Scientist: The target is the BMC domain of PduK, a bacterial microcompartment shell protein from Salmonella typhimurium: SLGLLEVCGLALAISCADIMAKSASITLLALEKTNGSGWMVIKITGDVASVQAAITTGAHFAEQWNGLVAHKVIARPGEGILLAET

The starting binder is an antibody Fv: VH: QVQLQQSGPRLVRPSQTLSLTCAISGDSISTSGYFWSWIRQSPSRGLEWLGRTIVTSFSFNDYAVSVKSRITVNPDTSRNQFTLQLNSVTPEDTALYYCAREVMYQRGSPVNYFDYWGQGTLVTVSS VL: QSALTQPASVSGSPGQSITISCTGTSSDVGGGFNVNWYQQHPDKAPKVLLYEVSKRPSGVSSRFSGSKSGNTASLTISGLQAEDQADYHCSSLDSNYNTVFGGGTKLTVL

Where do they meet?

Colleague: Binder residues carry H: or L: for the heavy or light chain, target residues have no prefix, and numbering is sequential along each chain. The heavy loops cover a target helix bearing Leu10, Ala11, Ile14, Asp18 and Lys22, along with strand residues Leu28 and Leu31. CDR-L3 meets Gly9, Gly38, Met40 and Lys33, which also forms a salt bridge with H:Asp62. Nothing here comes from measurement; every structure and outcome is predicted. Each trial alters the parent, meaning the best design so far.

Scientist: The first trial combines H:T56I, H:S57T and L:S95N. In CDR-H2, H:Thr56 rests against Asp18, while H:Ser57 hydrogen-bonds to it and touches Lys22. L:Ser95 grazes Gly36 and Gly38. Will the target be bound less tightly?

Colleague: No, more tightly by prediction, so this becomes the parent. H:Ile56 and H:Thr57 keep those contacts except for a backbone hydrogen bond to Asp18. L:Asn95 grazes Ser37, and L:Tyr97 reaches Lys33. These small shifts don't explain the gain.

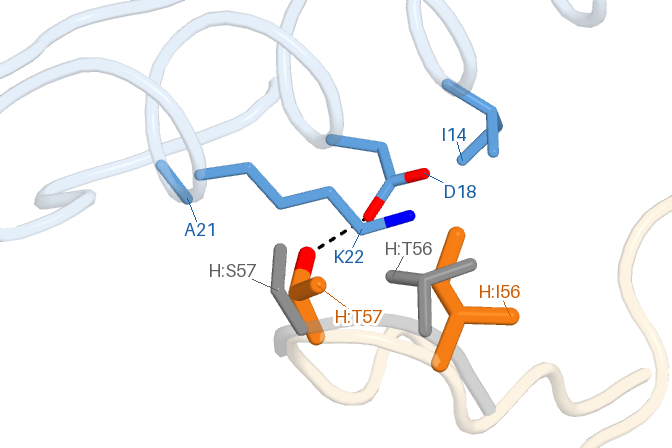
H:S57T and H:T56I beside Ile14, Asp18 and Lys22, with old side chains gray, new ones orange and target residues blue. Each close-up shows one of several predicted models, with close polar atoms joined by dashes; the discussion ignores those that don't recur across predictions.

Scientist: Next come H:I56T, H:F60Y and L:N98R. H:Ile56 touches Asp18, H:Phe60 covers Leu10, Ile14 and Leu31, and L:Asn98 skims Lys33. Would you keep this variant or drop it?

Colleague: Drop it; predicted binding suffers. H:Tyr60 retains the same partners, but H:Thr56 hardly reaches the helix, and H:Met104 trades Ala11 and Ile14 for Leu10. L:Arg98 puts a positive charge near Lys33, so repulsion may contribute.

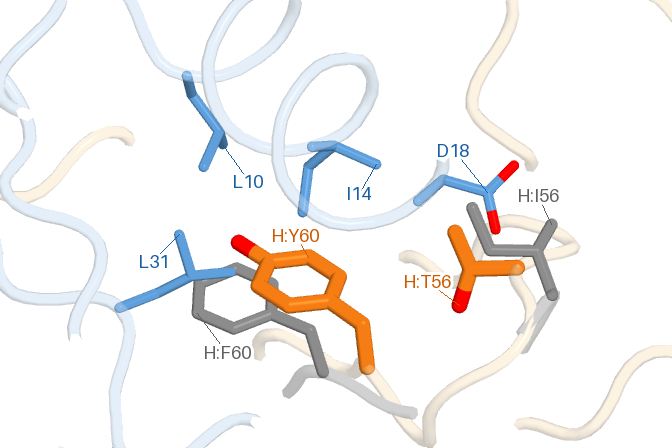
H:F60Y and H:I56T with Leu10, Ile14, Asp18 and Leu31.

Scientist: H:F60W alone replaces that same ring over Leu10, Ile14 and Leu31. Is this variant going to bind worse?

Colleague: No, it is predicted to bind better, and it is carried forward. H:Trp60 keeps those partners, adds Lys33 and Met40, and hydrogen-bonds to the Leu31 backbone. The larger indole probably fills this hydrophobic patch more fully, while offering an NH donor that phenylalanine lacks.

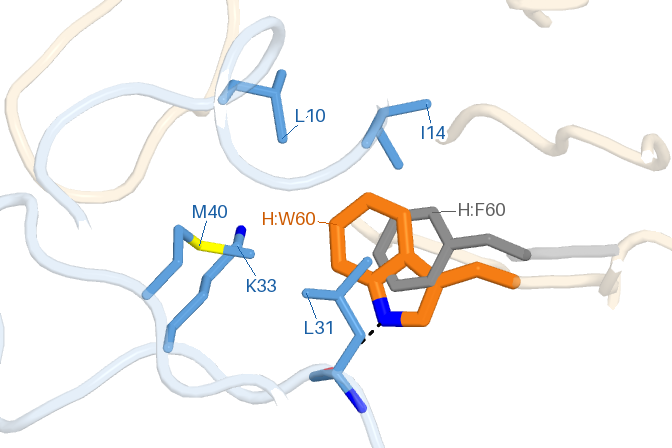
H:F60W among Leu10, Ile14, Leu31, Lys33 and Met40.

Scientist: In this parent H:Ile56 touches Asp18, H:Asn112 has no lasting contact, and L:Asn95 bonds backbone to backbone with Gly38. What do H:I56V, H:N112S and L:N95S do to affinity?

Colleague: They lower predicted affinity sharply. H:Val56 still meets Asp18 and H:Ser112 stays unengaged, but L:Ser95 lacks the Gly38 bond and H:Trp60 loses its bond to Leu31. Losing those anchors may matter, though no single substitution can be blamed.

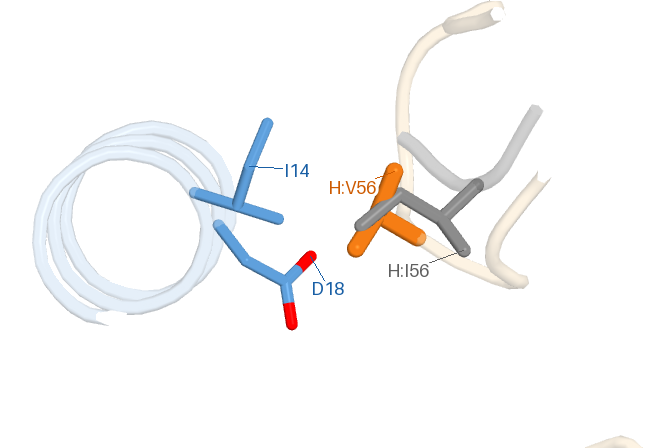
H:I56V next to Ile14 and Asp18.

Scientist: Now take H:M104F, L:N96D and L:Y97F. H:Met104 touches Ala11 and Ile14, and the L:Asn96 backbone bonds to Lys33. L:Tyr97 lies against Gly9, Leu10, Gly38 and Met40, hydrogen-bonding to the glycine backbones. Does binding rise?

Colleague: Yes, predicted binding rises slightly, making this the parent. H:Phe104 keeps the same partners, and L:Asp96 adds a bond to the Gly36 backbone. L:Phe97 gives up the hydroxyl's bonds but gains Lys33 and Trp39, while H:Tyr105 loses its bonds to Ala11 and Ser15. The new contacts may narrowly outweigh the losses.

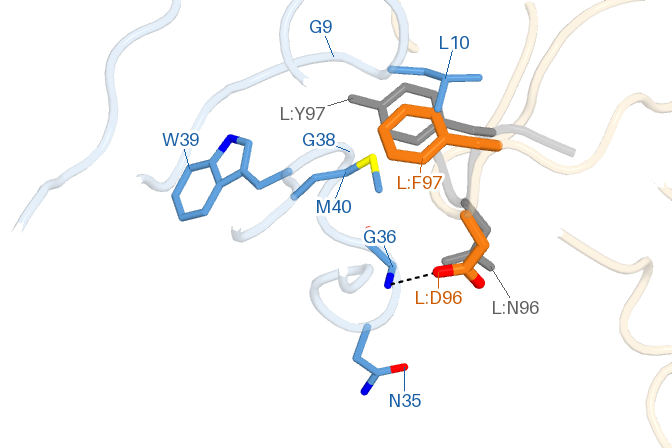
L:Y97F and L:N96D with Gly9, Leu10, Gly36, Gly38, Trp39 and Met40.

Scientist: H:Gln106, in CDR-H3, has no stable partner. Will the target be bound less tightly after H:Q106P?

Colleague: Yes, less tightly in the prediction. H:Pro106 reaches Leu12, Ser15 and Phe61, but L:Asn95 loses its hydrogen bonds to Gly36 and Gly38. New packing on one side seems to cost the light chain its hold in this parent.

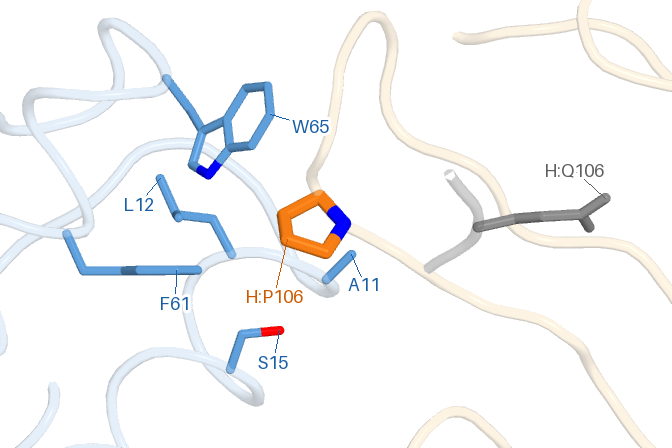
H:Q106P near Leu12, Ser15, Phe61 and Trp65, with the old binder laid onto the new pose.

Scientist: H:Phe35, in CDR-H1, sits against Leu10 and Ile14. Would you keep H:F35Y or drop it?

Colleague: Drop it; modelled binding suffers. H:Tyr35 touches the same residues, and other contacts even appear, so the contacts don't explain it. Perhaps the hydroxyl is costly to bury beside these nonpolar side chains.

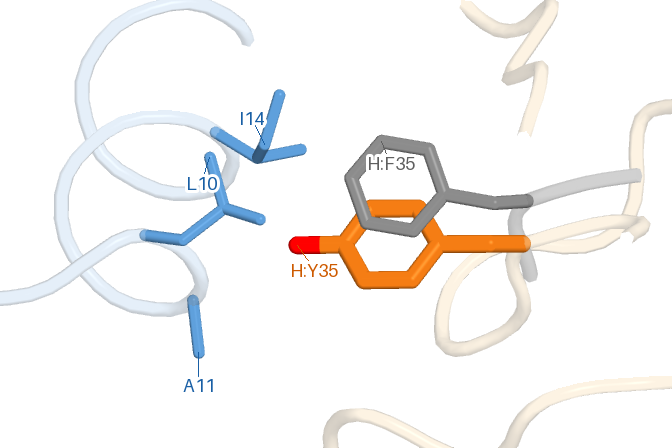
H:F35Y beside Leu10, Ala11 and Ile14.

Scientist: Consider H:S32Q, H:T57Y and H:W60F. H:Ser32 skims Asp18 and Lys22, H:Thr57 bonds to Asp18 and touches Lys22, and H:Trp60 covers the patch around Leu31. Is this variant going to bind worse?

Colleague: Yes, far worse by prediction. No reliable arrangement of the complex emerges, so its contacts are unknown. Undoing the favorable tryptophan probably contributes, and tyrosine may be too bulky beside Asp18.

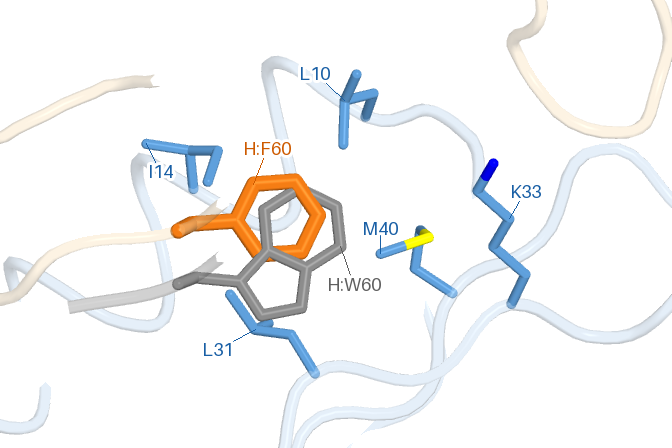
H:W60F with Leu10, Ile14, Leu31, Lys33 and Met40.

Scientist: H:Phe58, in CDR-H2, contacts Ile14, Ala17, Asp18, Leu28 and Leu31. What does H:F58M do to affinity?

Colleague: It greatly lowers computed affinity. H:Met58 retains only Leu28, and its neighbors H:Ile56 and H:Thr57 lose their hold on Asp18. The rigid ring probably wedges between helix and strand and positions the loop, which a flexible methionine does poorly despite being hydrophobic.

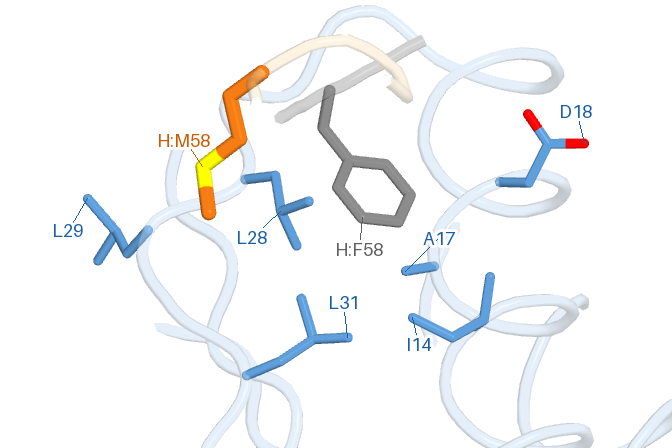
H:F58M among Ile14, Ala17, Asp18, Leu28 and Leu31.

Scientist: H:Phe35 meets Leu10 and Ile14, H:Ile56 meets Asp18, and L:Phe97 nestles among Gly9, Leu10, Lys33, Gly38, Trp39 and Met40. Tell me whether binding rises after H:F35L, H:I56T and L:F97Y.

Colleague: No, predicted binding falls steeply. H:Leu35 and H:Thr56 only graze their partners. L:Tyr97 regains its glycine bonds but loses Lys33 and Trp39, and H:Arg52 ends up near the like-charged Lys33. Looser packing along the helix is one plausible cause.

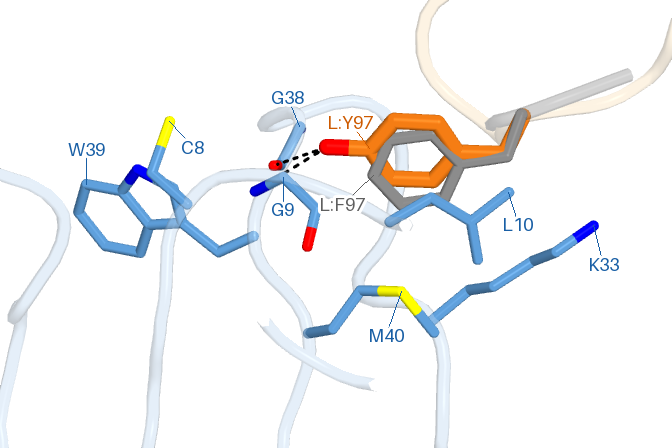
L:F97Y with Gly9, Leu10, Lys33, Gly38, Trp39 and Met40.

Scientist: Next are H:T57D, L:N95L and L:F97W. H:Thr57 bonds to Asp18, L:Asn95 bonds to Gly36 and Gly38, and L:Phe97 occupies its niche by Met40. Will the target be bound less tightly?

Colleague: Yes, much less tightly, as modelled. H:Asp57 faces Asp18 with the same charge, likely replacing a hydrogen bond with repulsion. L:Leu95 loses the Gly36 bond, and L:Trp97 bonds to Gly38 but gives up Lys33, Trp39 and Met40. Any of these could contribute.

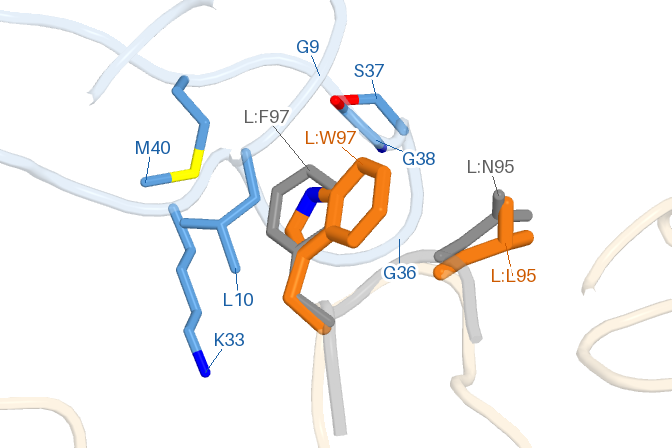
L:F97W and L:N95L near Gly9, Leu10, Lys33, Gly36, Gly38 and Met40.

Scientist: H:Phe104 touches Ala11 and Ile14, L:Asn95 bonds to Gly36 and Gly38, and L:Asp96 to Lys33 and Gly36. Would you keep or drop a variant with H:F104L, L:N95S and L:D96N?

Colleague: Drop it, though predicted binding suffers only slightly. H:Leu104 and L:Asn96 preserve their contacts, while L:Ser95 loses the Gly36 bond but keeps the one to Gly38. The largely intact interface may explain the small cost.

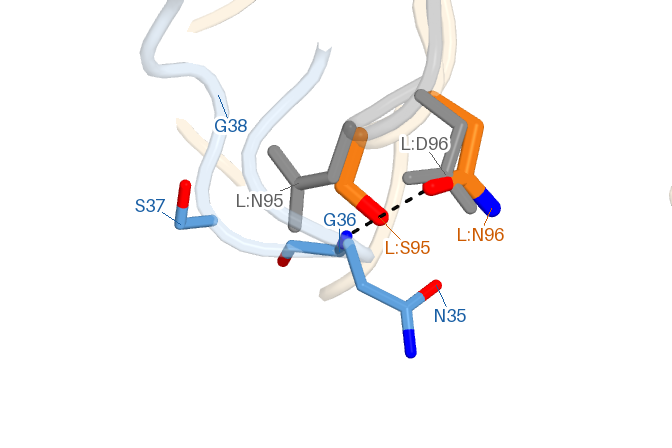
L:N95S and L:D96N along Asn35, Gly36, Ser37 and Gly38.

Scientist: L:F97I alone removes the ring lying among Gly9, Leu10, Lys33, Gly38, Trp39 and Met40. Is this variant going to bind worse?

Colleague: Yes, it is expected to bind worse. L:Ile97 misses Gly9 and Trp39, and L:Asp96 loses its Gly36 bond. A flat ring probably fits against the exposed glycine backbones better than a branched side chain.

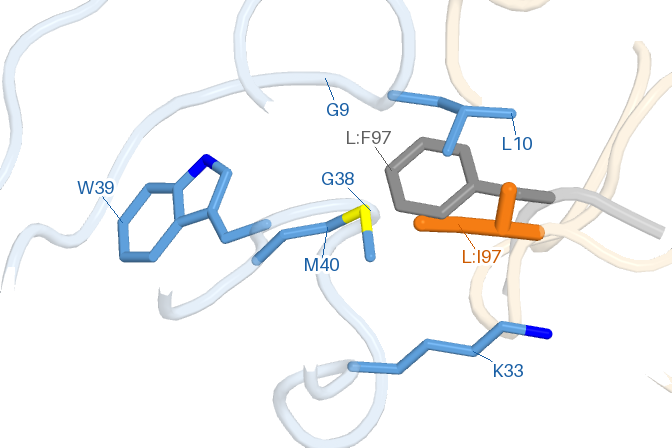
L:F97I among Gly9, Leu10, Lys33, Gly38, Trp39 and Met40.

Scientist: H:Phe35 covers Leu10 and Ile14, H:Arg107 has no lasting partner, and L:Phe97 sits in that same niche. What do H:F35L, H:R107S and L:F97Y do to affinity?

Colleague: They lower predicted affinity a great deal. H:Leu35 merely brushes Ile14, H:Ser107 stays unengaged, and L:Tyr97 again swaps packing for glycine bonds. H:F35L and L:F97Y now share two large losses, which casts suspicion on the pair without separating their effects.

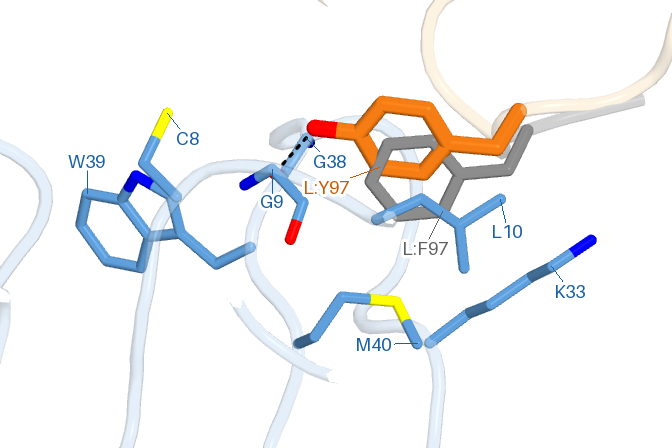
L:F97Y beside Gly9, Leu10, Gly38 and Met40.

Scientist: H:Thr57 holds Asp18 and Lys22, H:Trp60 covers the Leu31 patch, and H:Tyr105 now only skims Ala11, Ser15 and Trp65. Does binding rise after H:T57Y, H:W60I and H:Y105Q?

Colleague: No, computed binding falls sharply, and the binder cannot be placed with confidence. Isoleucine lacks the indole's breadth and hydrogen-bond donor, but the loss of tryptophan again comes with H:T57Y, so the cause remains unresolved.

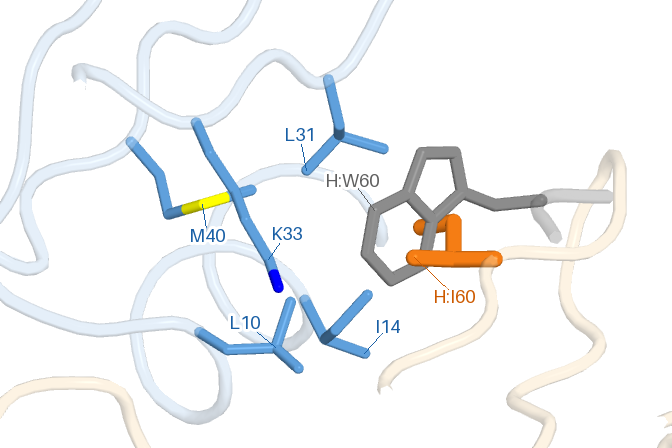
H:W60I with Leu10, Ile14, Leu31, Lys33 and Met40.

Scientist: Within CDR-H3, H:Gln106 and H:Arg107 lack stable contacts, and H:Pro110 grazes Ala11. Will the target be bound less tightly after H:Q106P, H:R107S and H:P110D?

Colleague: No, more tightly by prediction, and this becomes the parent. H:Pro106 lies against Leu12, Phe61 and Trp65, and H:Ser107 brushes Trp65. H:Asp110 touches Gly9 and hydrogen-bonds to the backbones of Leu10 and Ala11. Backbone NH groups at the start of a helix suit a carboxylate, so it probably caps the helix. Since H:Q106P alone is unfavorable, the gain appears to need one or both companions.

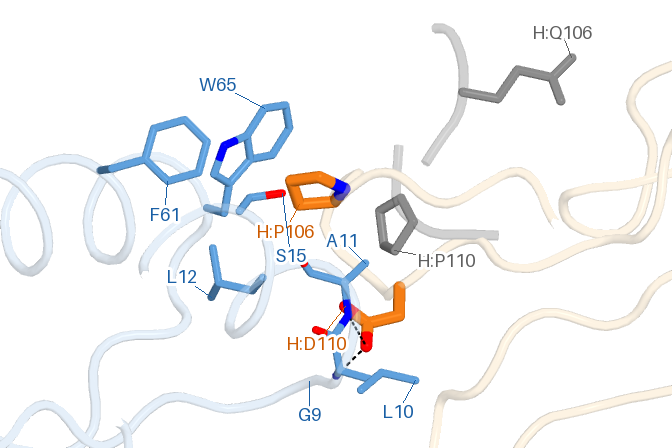
H:P110D and H:Q106P with Gly9, Leu10, Ala11, Leu12, Phe61 and Trp65.

Scientist: H:Ser107 only brushes Trp65. Would you keep H:S107K or drop it?

Colleague: Either way; predicted binding hardly shifts, so the parent stays. H:Lys107 also just grazes Trp65, suggesting a peripheral position with room for either side chain.

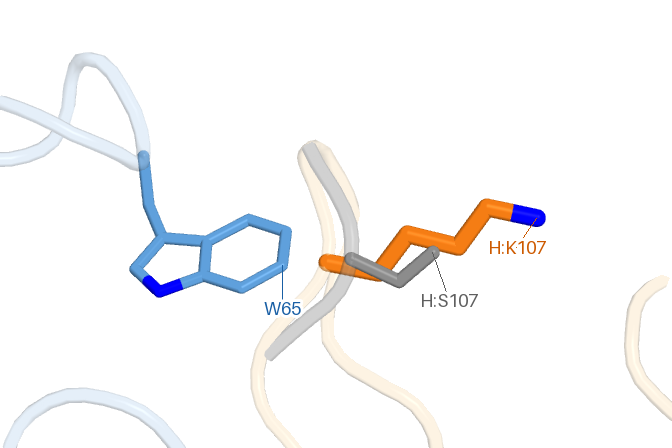
H:S107K beside Trp65.

Scientist: H:Phe35 meets Leu10 and Ile14, H:Asp110 bonds to the start of the helix, and L:Phe97 fills its niche by Met40. Is a variant with H:F35Y, H:D110K and L:F97W going to bind worse?

Colleague: Yes, far worse in the prediction. H:Tyr35 keeps its partners, but H:Lys110 disengages, and L:Trp97 again loses Lys33, Trp39 and Met40. Lysine's side chain cannot accept the backbone hydrogen bonds, which probably adds to the cost that H:F35Y shows alone.

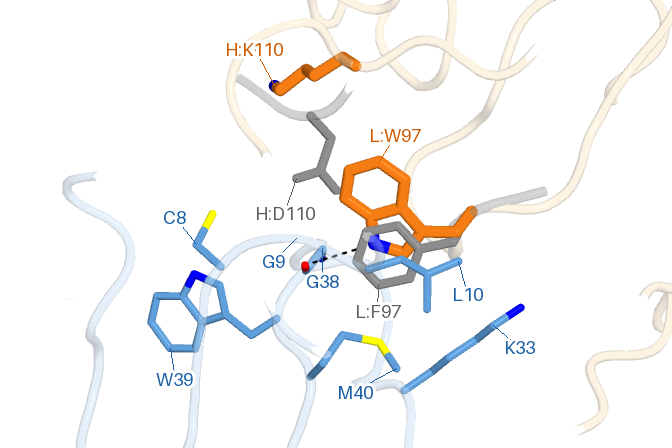
L:F97W and H:D110K near Gly9, Leu10, Lys33, Gly38, Trp39 and Met40.

Scientist: Which design comes out best overall?

Colleague: The parent that takes in H:Q106P, H:R107S and H:P110D. It also carries H:T56I, H:S57T, H:F60W, H:M104F, L:S95N, L:N96D and L:Y97F. It is predicted to bind far better than the starting design, with a confidently modelled interface.

Its sequence is: VH: QVQLQQSGPRLVRPSQTLSLTCAISGDSISTSGYFWSWIRQSPSRGLEWLGRTIVITFSWNDYAVSVKSRITVNPDTSRNQFTLQLNSVTPEDTALYYCAREVFYPSGSDVNYFDYWGQGTLVTVSS VL: QSALTQPASVSGSPGQSITISCTGTSSDVGGGFNVNWYQQHPDKAPKVLLYEVSKRPSGVSSRFSGSKSGNTASLTISGLQAEDQADYHCSSLDNDFNTVFGGGTKLTVL

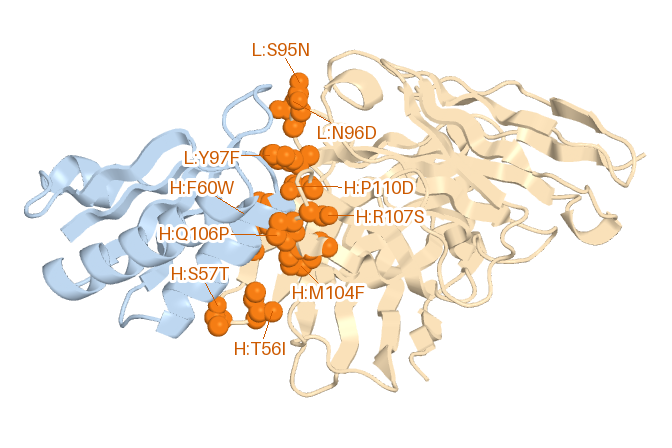
The whole final complex, with the target pale blue, the binder pale orange and side chains that differ from the start as orange spheres.

Scientist: So what does this target want from a binder?

Colleague: The predictions favor well-fitted aromatic rings around Leu10, Ile14 and the neighboring strands. Single substitutions give the clearest support: H:Phe35 over tyrosine, H:Phe58 strongly over methionine, H:Trp60 over phenylalanine, and L:Phe97 over isoleucine.

Around that core, the favored design has H:Thr57 bonding to Asp18, H:Asp110 at the start of the helix, and L:Asn95 and L:Asp96 bonding to the Gly36 to Gly38 loop. Nonpolar H:Ile56, H:Phe104 and H:Pro106 extend the packing. All of these arrive in combinations, so their individual worth is less certain, and the proline is unfavorable alone.

The predictions argue against shrinking the core rings and, more tentatively, against placing negative charge by Asp18 or positive charge by Lys33 or the start of the helix. They favor adding contacts while keeping the core packed and the light chain anchored.